# Varying a nanobody against a HicA family toxin

The target is a type II toxin-antitoxin system HicA family toxin from Micrococcales.

Target sequence: MVRAVPHRTVIAFLHHRGWWLDRVRGSHEVWRGPDGGRLVLPRHREVSPGVVRQLLRVFPDAPDGWR

Starting nanobody, numbered sequentially rather than by an antibody scheme: QVQLQESGGGLVQAGGSLRLSCAASGRTSSLFMMGWFRQAPGTEREFVAAIKVSTGRIYYADSVKGRFTISIDKAKNTVYLQMNSLKPEDTAVYYCAAVLRISTTGFLNYWGQGTQVTVSS

Structure prediction before any mutation:
């Protein structure tokens, strides 16, 4: 079961993995990774389970609490 | 807030070397990560290299591994990018970037203005 995660928790996780906020486009953030990765993250207080599911595909080693 | 000043760009022949510098000033006690991105005309900005200030952990893009070396002088809050064995495809504007950690989950992102690197064949 995938859960919503606070936006600030996702931000901290991304920075700790070497990912970088490239720019903000309206209600979305564009993130870039050291492997050439690109993520679009909605700027809501919580990141929805659908978006968390996408993050888990990119980061299979993400915290167990996200599942 | 942090200000970033890049230097060291220029014109160099293929096979040559350049060293980029990026000095951070302002609220530098909160520096979490510093690094380099580059952008060639008509392309998206791409990651080059980064270093976590606190741990010294280093990341490189696959395209530059073995040729580029990132380092930091913490006393000067200055990050360096030593670029060896340069190729024409390394031609781009190189941007310094910094991440400040202002709380457990609070982060701020800053970009420099860029320095041109041109590698002639």
């Amino acid at each position: 079961m995938v859960r919503a995660v606070p936006h600030r928790t996702v931000i901290a996780f991304l920075h700790h993995r070497g990912w970088w906020l490239d720019r903000v486009r309206g209600s979305h953030e564009v993130w870039r990774g050291p492997d050439g990765g690109r993520l679009v993250l909605p700027r809501h207080r919580e990141v929805s389970p659908g978006v968390v599911r996408q993050l888990l595909r990119v980061f299979p080693d993400a915290p167990d609490g996200w599942r | 807030q942090v200000q970033l000043q890049e230097s060291g760009g220029g014109l160099v022949q293929a096979g040559g070397s350049l060293r980029l510098s990026c000095a951070a000033s302002g609220r530098t006690s909160s520096l979490f990560m510093m690094g380099w991105f580059r952008q060639a005309p008509g392309t998206e900005r791409e990651f080059v290299a980064a270093i976590k200030v606190s741990t010294g952990r280093i990341y490189y893009a696959d395209s530059v591994k073995g040729r580029f070396t990132i380092s930091i002088d913490k006393a000067k809050n200055t990050v360096y990018l030593q670029m060896n064995s340069l190729k024409p495809e390394d031609t781009a504007v190189y941007y310094c970037a910094a991440v400040l950690r202002i709380s457990t989950t609070g982060f701020l992102n800053y970009w420099g203005q860029g320095t041109q690197v041109t590698v002639s064949s």

All structures and binding outcomes here are computational predictions, unconfirmed by measurement.

## p.Ala97Met

The change p.Ala97Met is predicted to impair binding severely. In the parent, meaning the best design so far, Ala97 of CDR3 rests against the target's Trp20. The variant cannot be placed reliably on the target, perhaps because methionine needs more room than this spot offers.

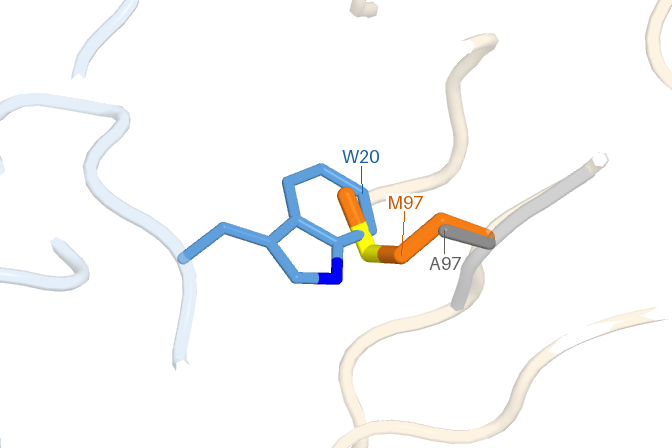
The p.Ala97Met variant is laid onto the parent's pose, with the old side chain gray, the new one orange and target Trp20 blue. Dashes in these pictures mark polar contacts in a single prediction; the text follows the consensus of the predictions, so the two can differ.

## p.Phe107Val

Predicted binding is far weaker with p.Phe107Val. The CDR3 phenylalanine lies against the target's helical residues Ala12 and His15, and with valine no dependable binding arrangement emerges. A short, branched side chain probably cannot cover the surface that the ring does.

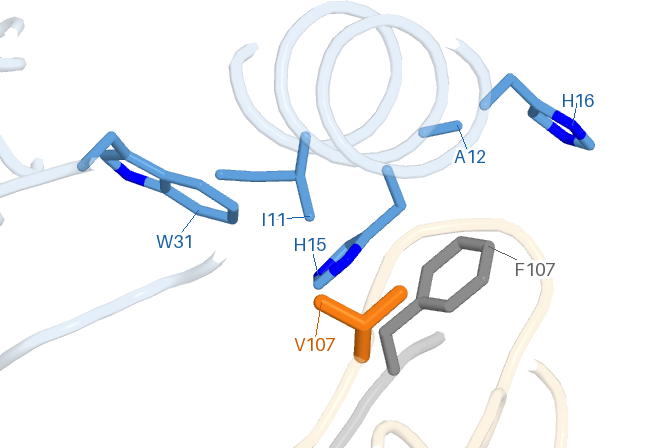
The p.Phe107Val variant is overlaid on the parent's pose near target Ala12, His15 and His16.

## p.Lys52Ile

The p.Lys52Ile variant ranks about level with the parent and is not kept. In CDR2, Lys52 leans on target His16 and hydrogen-bonds to its backbone, whereas isoleucine only grazes it. That bond seems to add little overall.

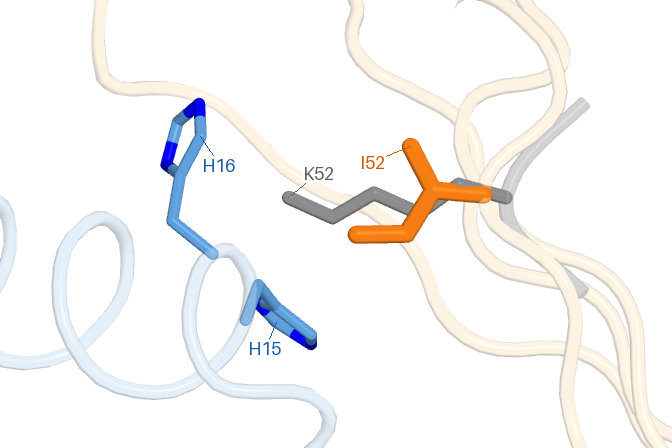
The p.Lys52Ile change is shown beside target His15 and His16.

## p.Met33Lys

The change p.Met33Lys is predicted to improve binding, and this variant becomes the parent. Methionine at this CDR1 position touches target Gly18 and Trp20. Lysine keeps the Trp20 contact, meets and hydrogen-bonds to target His15, and also bonds to the target backbone at His15 and Trp19. Its advantage may be that it combines a long hydrocarbon stem, much like methionine's, with a tip that donates hydrogen bonds.

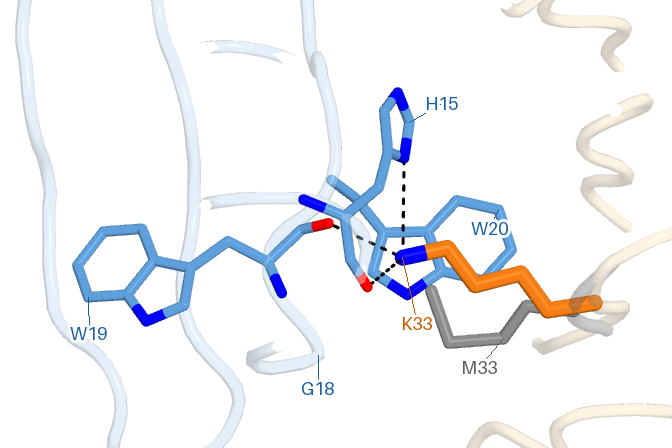
Target His15, Gly18, Trp19 and Trp20 appear with p.Met33Lys.

## p.Asn109Gln

With p.Asn109Gln, the nanobody ranks higher, and the change is carried forward. Both CDR3 side chains touch target Leu21, but glutamine also hydrogen-bonds to its backbone. The extra methylene plausibly brings the amide within reach of this strand.

Elsewhere, binder Thr105, Phe107 and Trp111 gain contacts with target Ala12, His16 and Asp22, respectively, while binder Tyr59 loses touch with target Gly18.

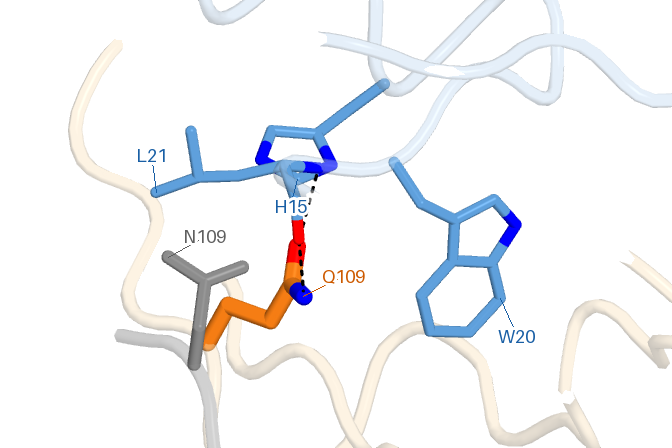
The p.Asn109Gln change is drawn with target His15, Trp20 and Leu21.

## p.Ala50Trp

The p.Ala50Trp variant is predicted to bind far more weakly. Ala50 in CDR2 sits against target Trp20, while the new tryptophan meets target Gly18 instead. Hydrogen bonds from binder Lys33 to target His15 and from binder Arg45 to the target's Asp22 backbone disappear, as does binder Phe107's contact with target His16. The bulky ring may be nudging the interface out of alignment.

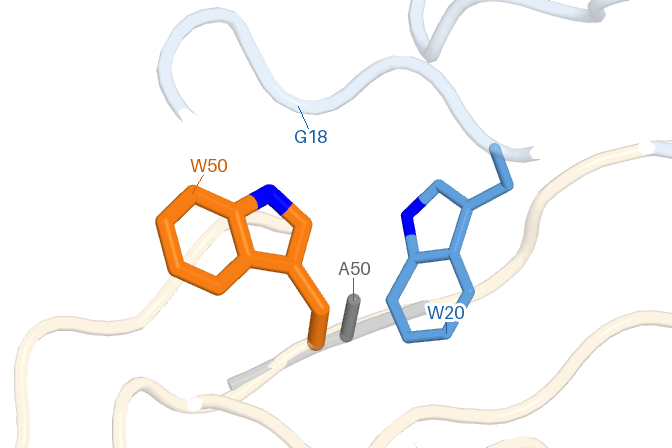
The p.Ala50Trp change appears next to target Gly18 and Trp20.

## p.Lys33Val

The change p.Lys33Val is predicted to be very harmful, leaving no trustworthy model of the complex. Valine's side chain cannot make lysine's hydrogen bonds to target His15 and Trp19. Since the starting methionine also lacks those bonds yet supports a defined interface, valine's shorter reach or branching probably matters too.

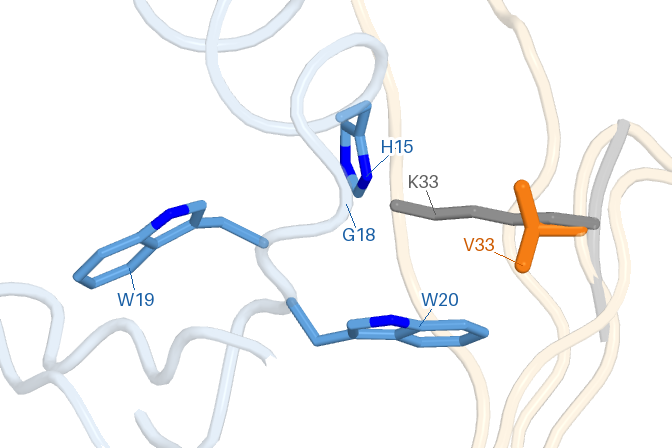
The p.Lys33Val variant is laid onto the parent's pose by target His15, Gly18, Trp19 and Trp20.

## p.Tyr59Phe, p.Val99Phe and p.Thr105Val

Together, p.Tyr59Phe, p.Val99Phe and p.Thr105Val rank far lower. In the parent, CDR2's Tyr59 touches target Pro34, while in CDR3 Val99 meets target His15 and Trp20, and Thr105 meets target Ala12. The variant's position on the target is uncertain. A ring at position 99 could cause crowding, but its effect cannot be separated from the loss of hydroxyl groups at the other sites.

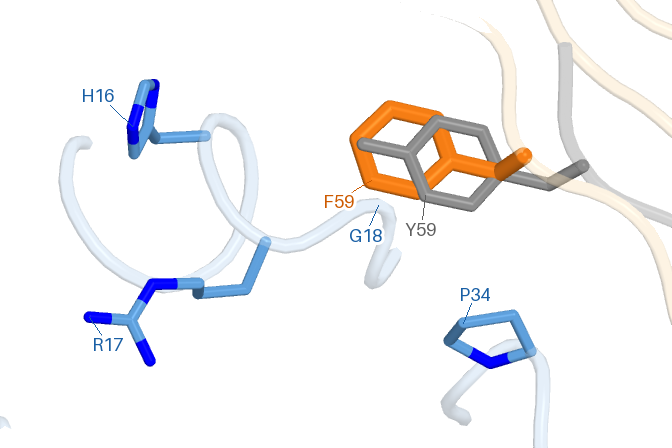
The p.Tyr59Phe change is shown with target His16, Arg17, Gly18 and Pro34.

## p.Gly35Val, p.Arg101Tyr and p.Thr105Glu

Predicted binding is much weaker with p.Gly35Val, p.Arg101Tyr and p.Thr105Glu. The parent's Gly35 in CDR1 just brushes target Trp20, its Arg101 in CDR3 skims target His16, and its Thr105 contacts target Ala12. No convincing complex is modelled for the variant. Added bulk near the tryptophan or altered loop charge could each be responsible.

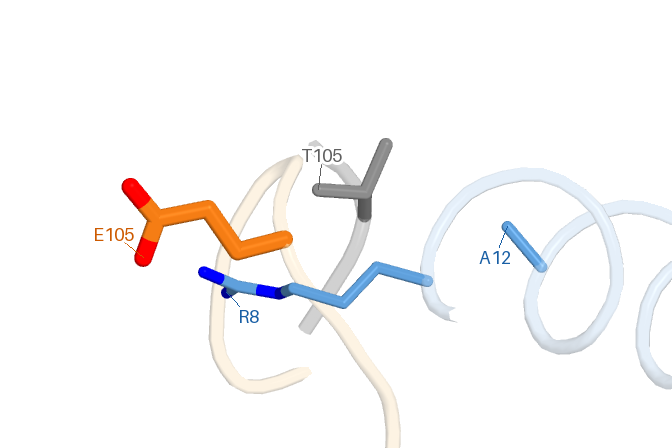
The p.Thr105Glu change is overlaid on the parent's pose near target Arg8 and Ala12.

## p.Gln109Tyr

The p.Gln109Tyr variant ranks far lower than the parent. Tyrosine still touches target Leu21 but gives up the bond to its backbone, instead contacting and hydrogen-bonding to target His15. Binder Tyr59 and Phe107 pick up target Gly18 and Ile11, respectively.

Meanwhile, binder Lys33 loses its bond to the target's His15 backbone, and binder Phe32 and Phe107 part from target His16. The new contacts apparently do not make up for those they displace.

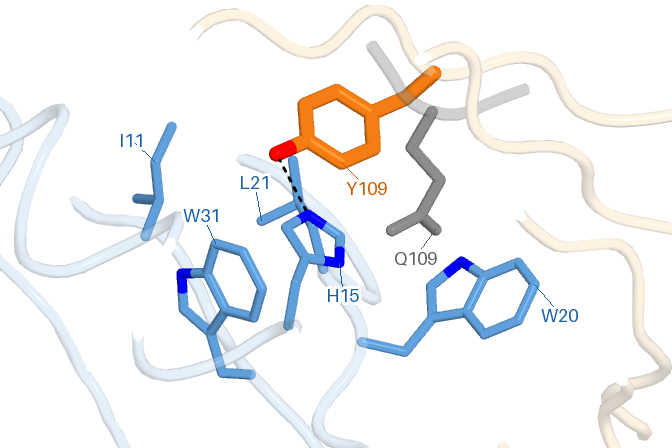
Target Ile11, His15, Trp20, Leu21 and Trp31 are drawn with p.Gln109Tyr.

## p.Lys33Asp, p.Gly35Ser and p.Gln109Gly

Combining p.Lys33Asp, p.Gly35Ser and p.Gln109Gly is predicted to impair binding greatly, and the bound arrangement becomes unclear. The variant removes the side chains that bond to the target backbone at His15, Trp19 and Leu21, and adds a serine near target Trp20. Losing those bonds is a likely cause, though no single change can be blamed.

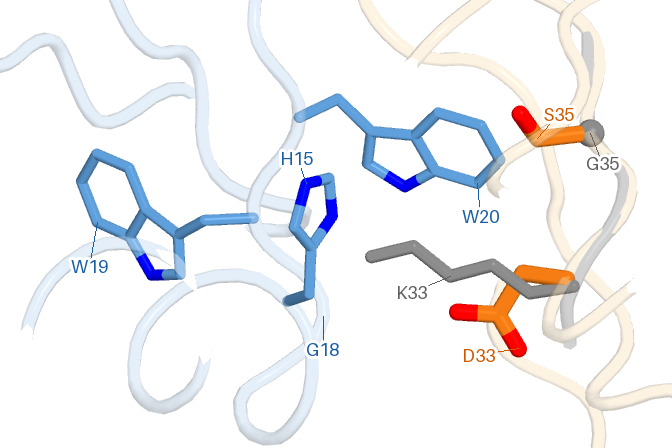
The p.Lys33Asp and p.Gly35Ser changes are laid onto the parent's pose beside target His15, Gly18, Trp19 and Trp20.

## p.Arg101Gln, p.Thr104Pro and p.Gly106Asp

The variant with p.Arg101Gln, p.Thr104Pro and p.Gly106Asp is predicted to bind more tightly and becomes the parent. All three changes lie in CDR3. Before and after, position 101 only grazes target His16, position 104 only grazes target Ala12, and position 106 has no lasting contact. Binder Thr105 and Phe107 even lose their respective contacts with target Ala12 and His16.

The contacts do not explain the gain. Proline might stiffen the loop, or a more negative charge might suit this arginine-rich target, but neither idea is tested alone.

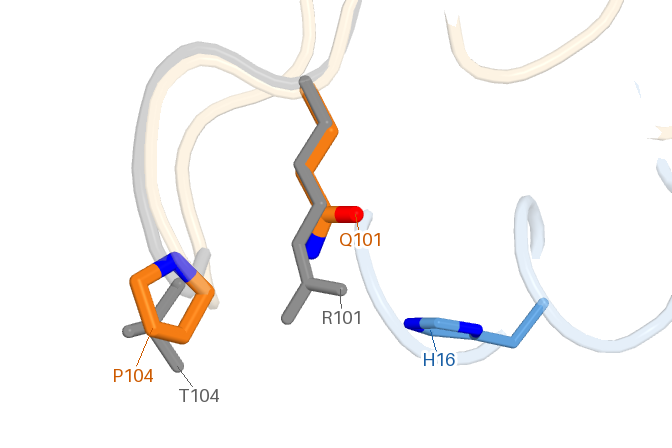
The p.Arg101Gln and p.Thr104Pro changes appear with target His16.

## p.Phe32Gln, p.Ala98Ile and p.Gln109Tyr

As a set, p.Phe32Gln, p.Ala98Ile and p.Gln109Tyr are predicted to be very harmful. CDR1's Phe32 lies against target His15 and His16, whereas glutamine scarcely reaches His15. Position 98 in CDR3 stays at the fringe of target Trp20. Binder Tyr109 again trades the bond to target Leu21's backbone for one to His15, and binder Phe107 gains target Ile11.

The tyrosine alone ranks far lower in the previous parent, so it probably contributes here. The cost of the other changes is unresolved.

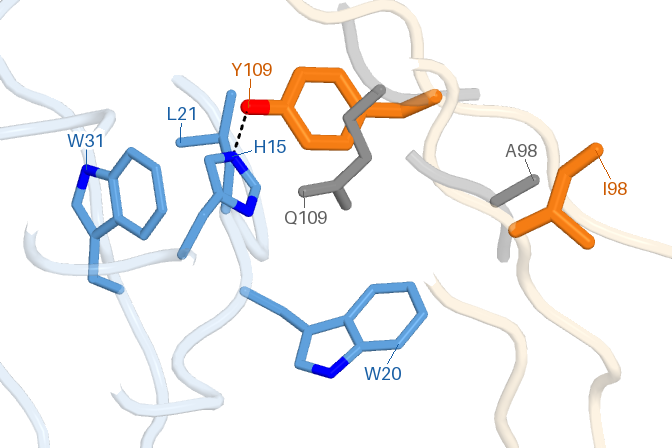
The p.Gln109Tyr and p.Ala98Ile changes are shown with target His15, Trp20, Leu21 and Trp31.

## p.Ala50Phe

Predicted binding is weaker with p.Ala50Phe. Phenylalanine keeps alanine's contact with target Trp20 and adds Gly18, and binder Phe107 regains target His16. However, binder Phe47 loses target Trp20 and binder Tyr59 loses target Pro34. As with tryptophan here, a ring seems to fit only at its neighbors' expense.

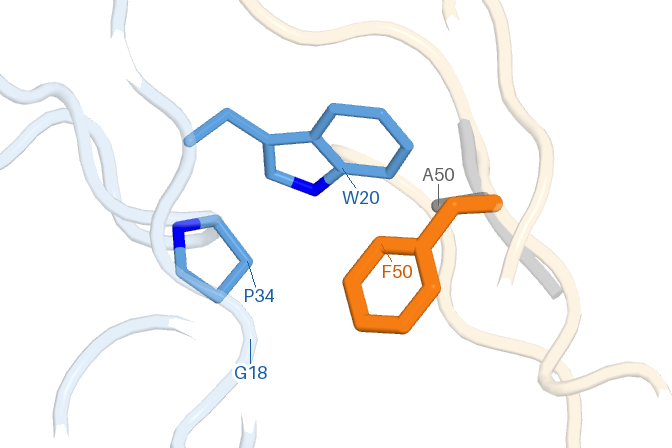
Target Gly18, Trp20 and Pro34 accompany p.Ala50Phe.

## p.Arg57Lys

The change p.Arg57Lys is predicted to be harmless but brings no clear gain, so the parent stays. Neither side chain at this CDR2 position engages the target consistently, and both are positively charged, which fits the neutral result.

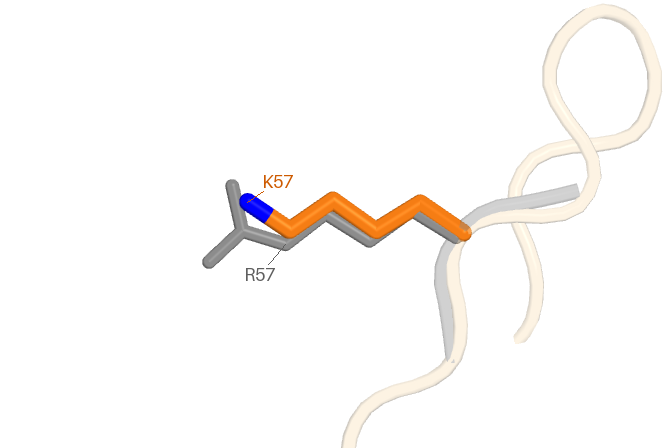
The p.Arg57Lys change is shown with no target residue near enough to draw.

## p.Ala97Leu

The p.Ala97Leu variant ranks lower. Although larger than alanine, leucine makes only glancing contact with target Trp20. Binder Trp111 now meets that ring, while binder Lys33 loses its close fit against target His15 and Trp20, along with a hydrogen bond to His15. Taken with the methionine result, this suggests that bulk at position 97 disturbs how the target's tryptophan is seated.

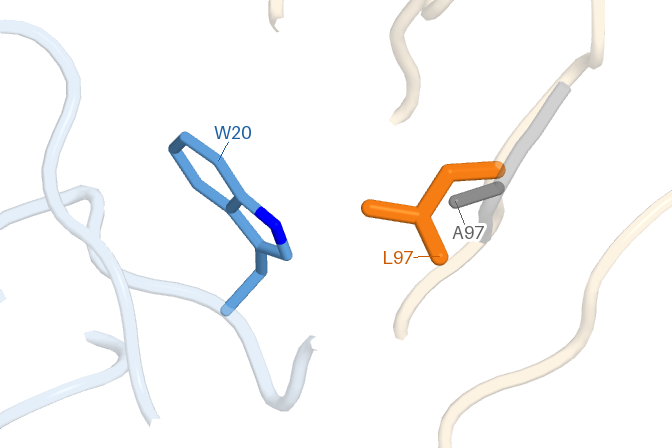
The p.Ala97Leu change is drawn beside target Trp20.

## p.Gly35Thr, p.Tyr59Phe and p.Ala97Asp

With p.Gly35Thr, p.Tyr59Phe and p.Ala97Asp, the nanobody is predicted to bind much more weakly and has no reliable placement. The parent's Ala97 touches target Trp20, its Gly35 brushes the same residue, and its Tyr59 meets target Pro34. Burying aspartate's charge beside the tryptophan could be costly, but the other changes may share the blame.

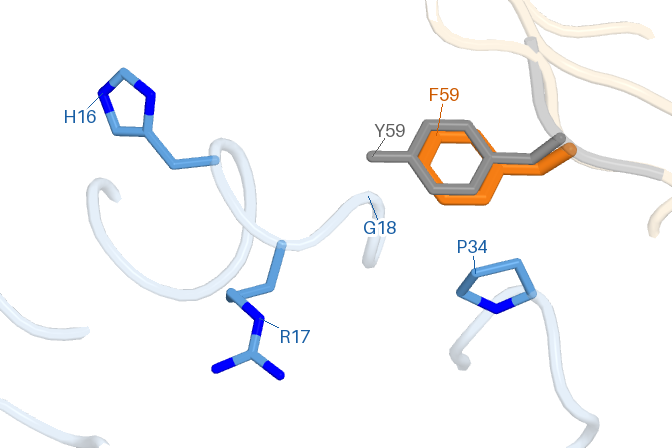
Target His16, Arg17, Gly18 and Pro34 are shown with p.Tyr59Phe.

## The resulting design

The best design carries p.Met33Lys, p.Arg101Gln, p.Thr104Pro, p.Gly106Asp and p.Asn109Gln. It ranks far higher than the starting nanobody, and its interface is predicted with confidence.

Final sequence: QVQLQESGGGLVQAGGSLRLSCAASGRTSSLFKMGWFRQAPGTEREFVAAIKVSTGRIYYADSVKGRFTISIDKAKNTVYLQMNSLKPEDTAVYYCAAVLQISPTDFLQYWGQGTQVTVSS

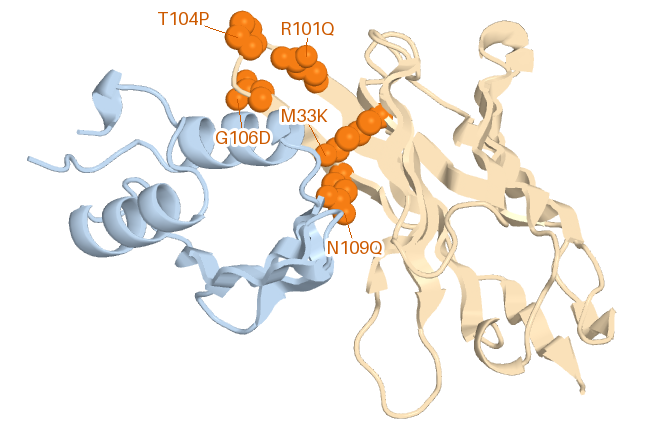
The whole final complex shows the target in pale blue and the binder in pale orange, with side chains that differ from the start as orange spheres.

## What this target wants from a binder

The predictions favor a binder that cradles target Trp20, here with framework Phe37 and Phe47 alongside Lys33, Ala50, Ala97 and Val99. Alanine is preferred at positions 50 and 97, where every larger replacement tried ranks lower.

They also favor long, flexible hydrogen-bond donors that reach the target's backbone: binder Lys33 for His15 and Trp19, and binder Gln109 for Leu21. Against the target helix, binder Phe107 is preferred to valine, and binder Phe32 adds aromatic contact, though it is never changed alone. The CDR3 residues Gln101, Pro104 and Asp106 are favored as a group.

In the final model, framework Glu44 forms salt bridges with target Arg32 and Arg38, and framework Arg45 pairs with target Asp22, but no variant tests their importance. Binder positions 52 and 57 tolerate the replacements tried.

The predictions argue against crowding target Trp20, shortening the binder's side chains at 33 or 107, and placing tyrosine at 109. Extra contacts from a bigger side chain appear to be a poor trade when they displace existing ones.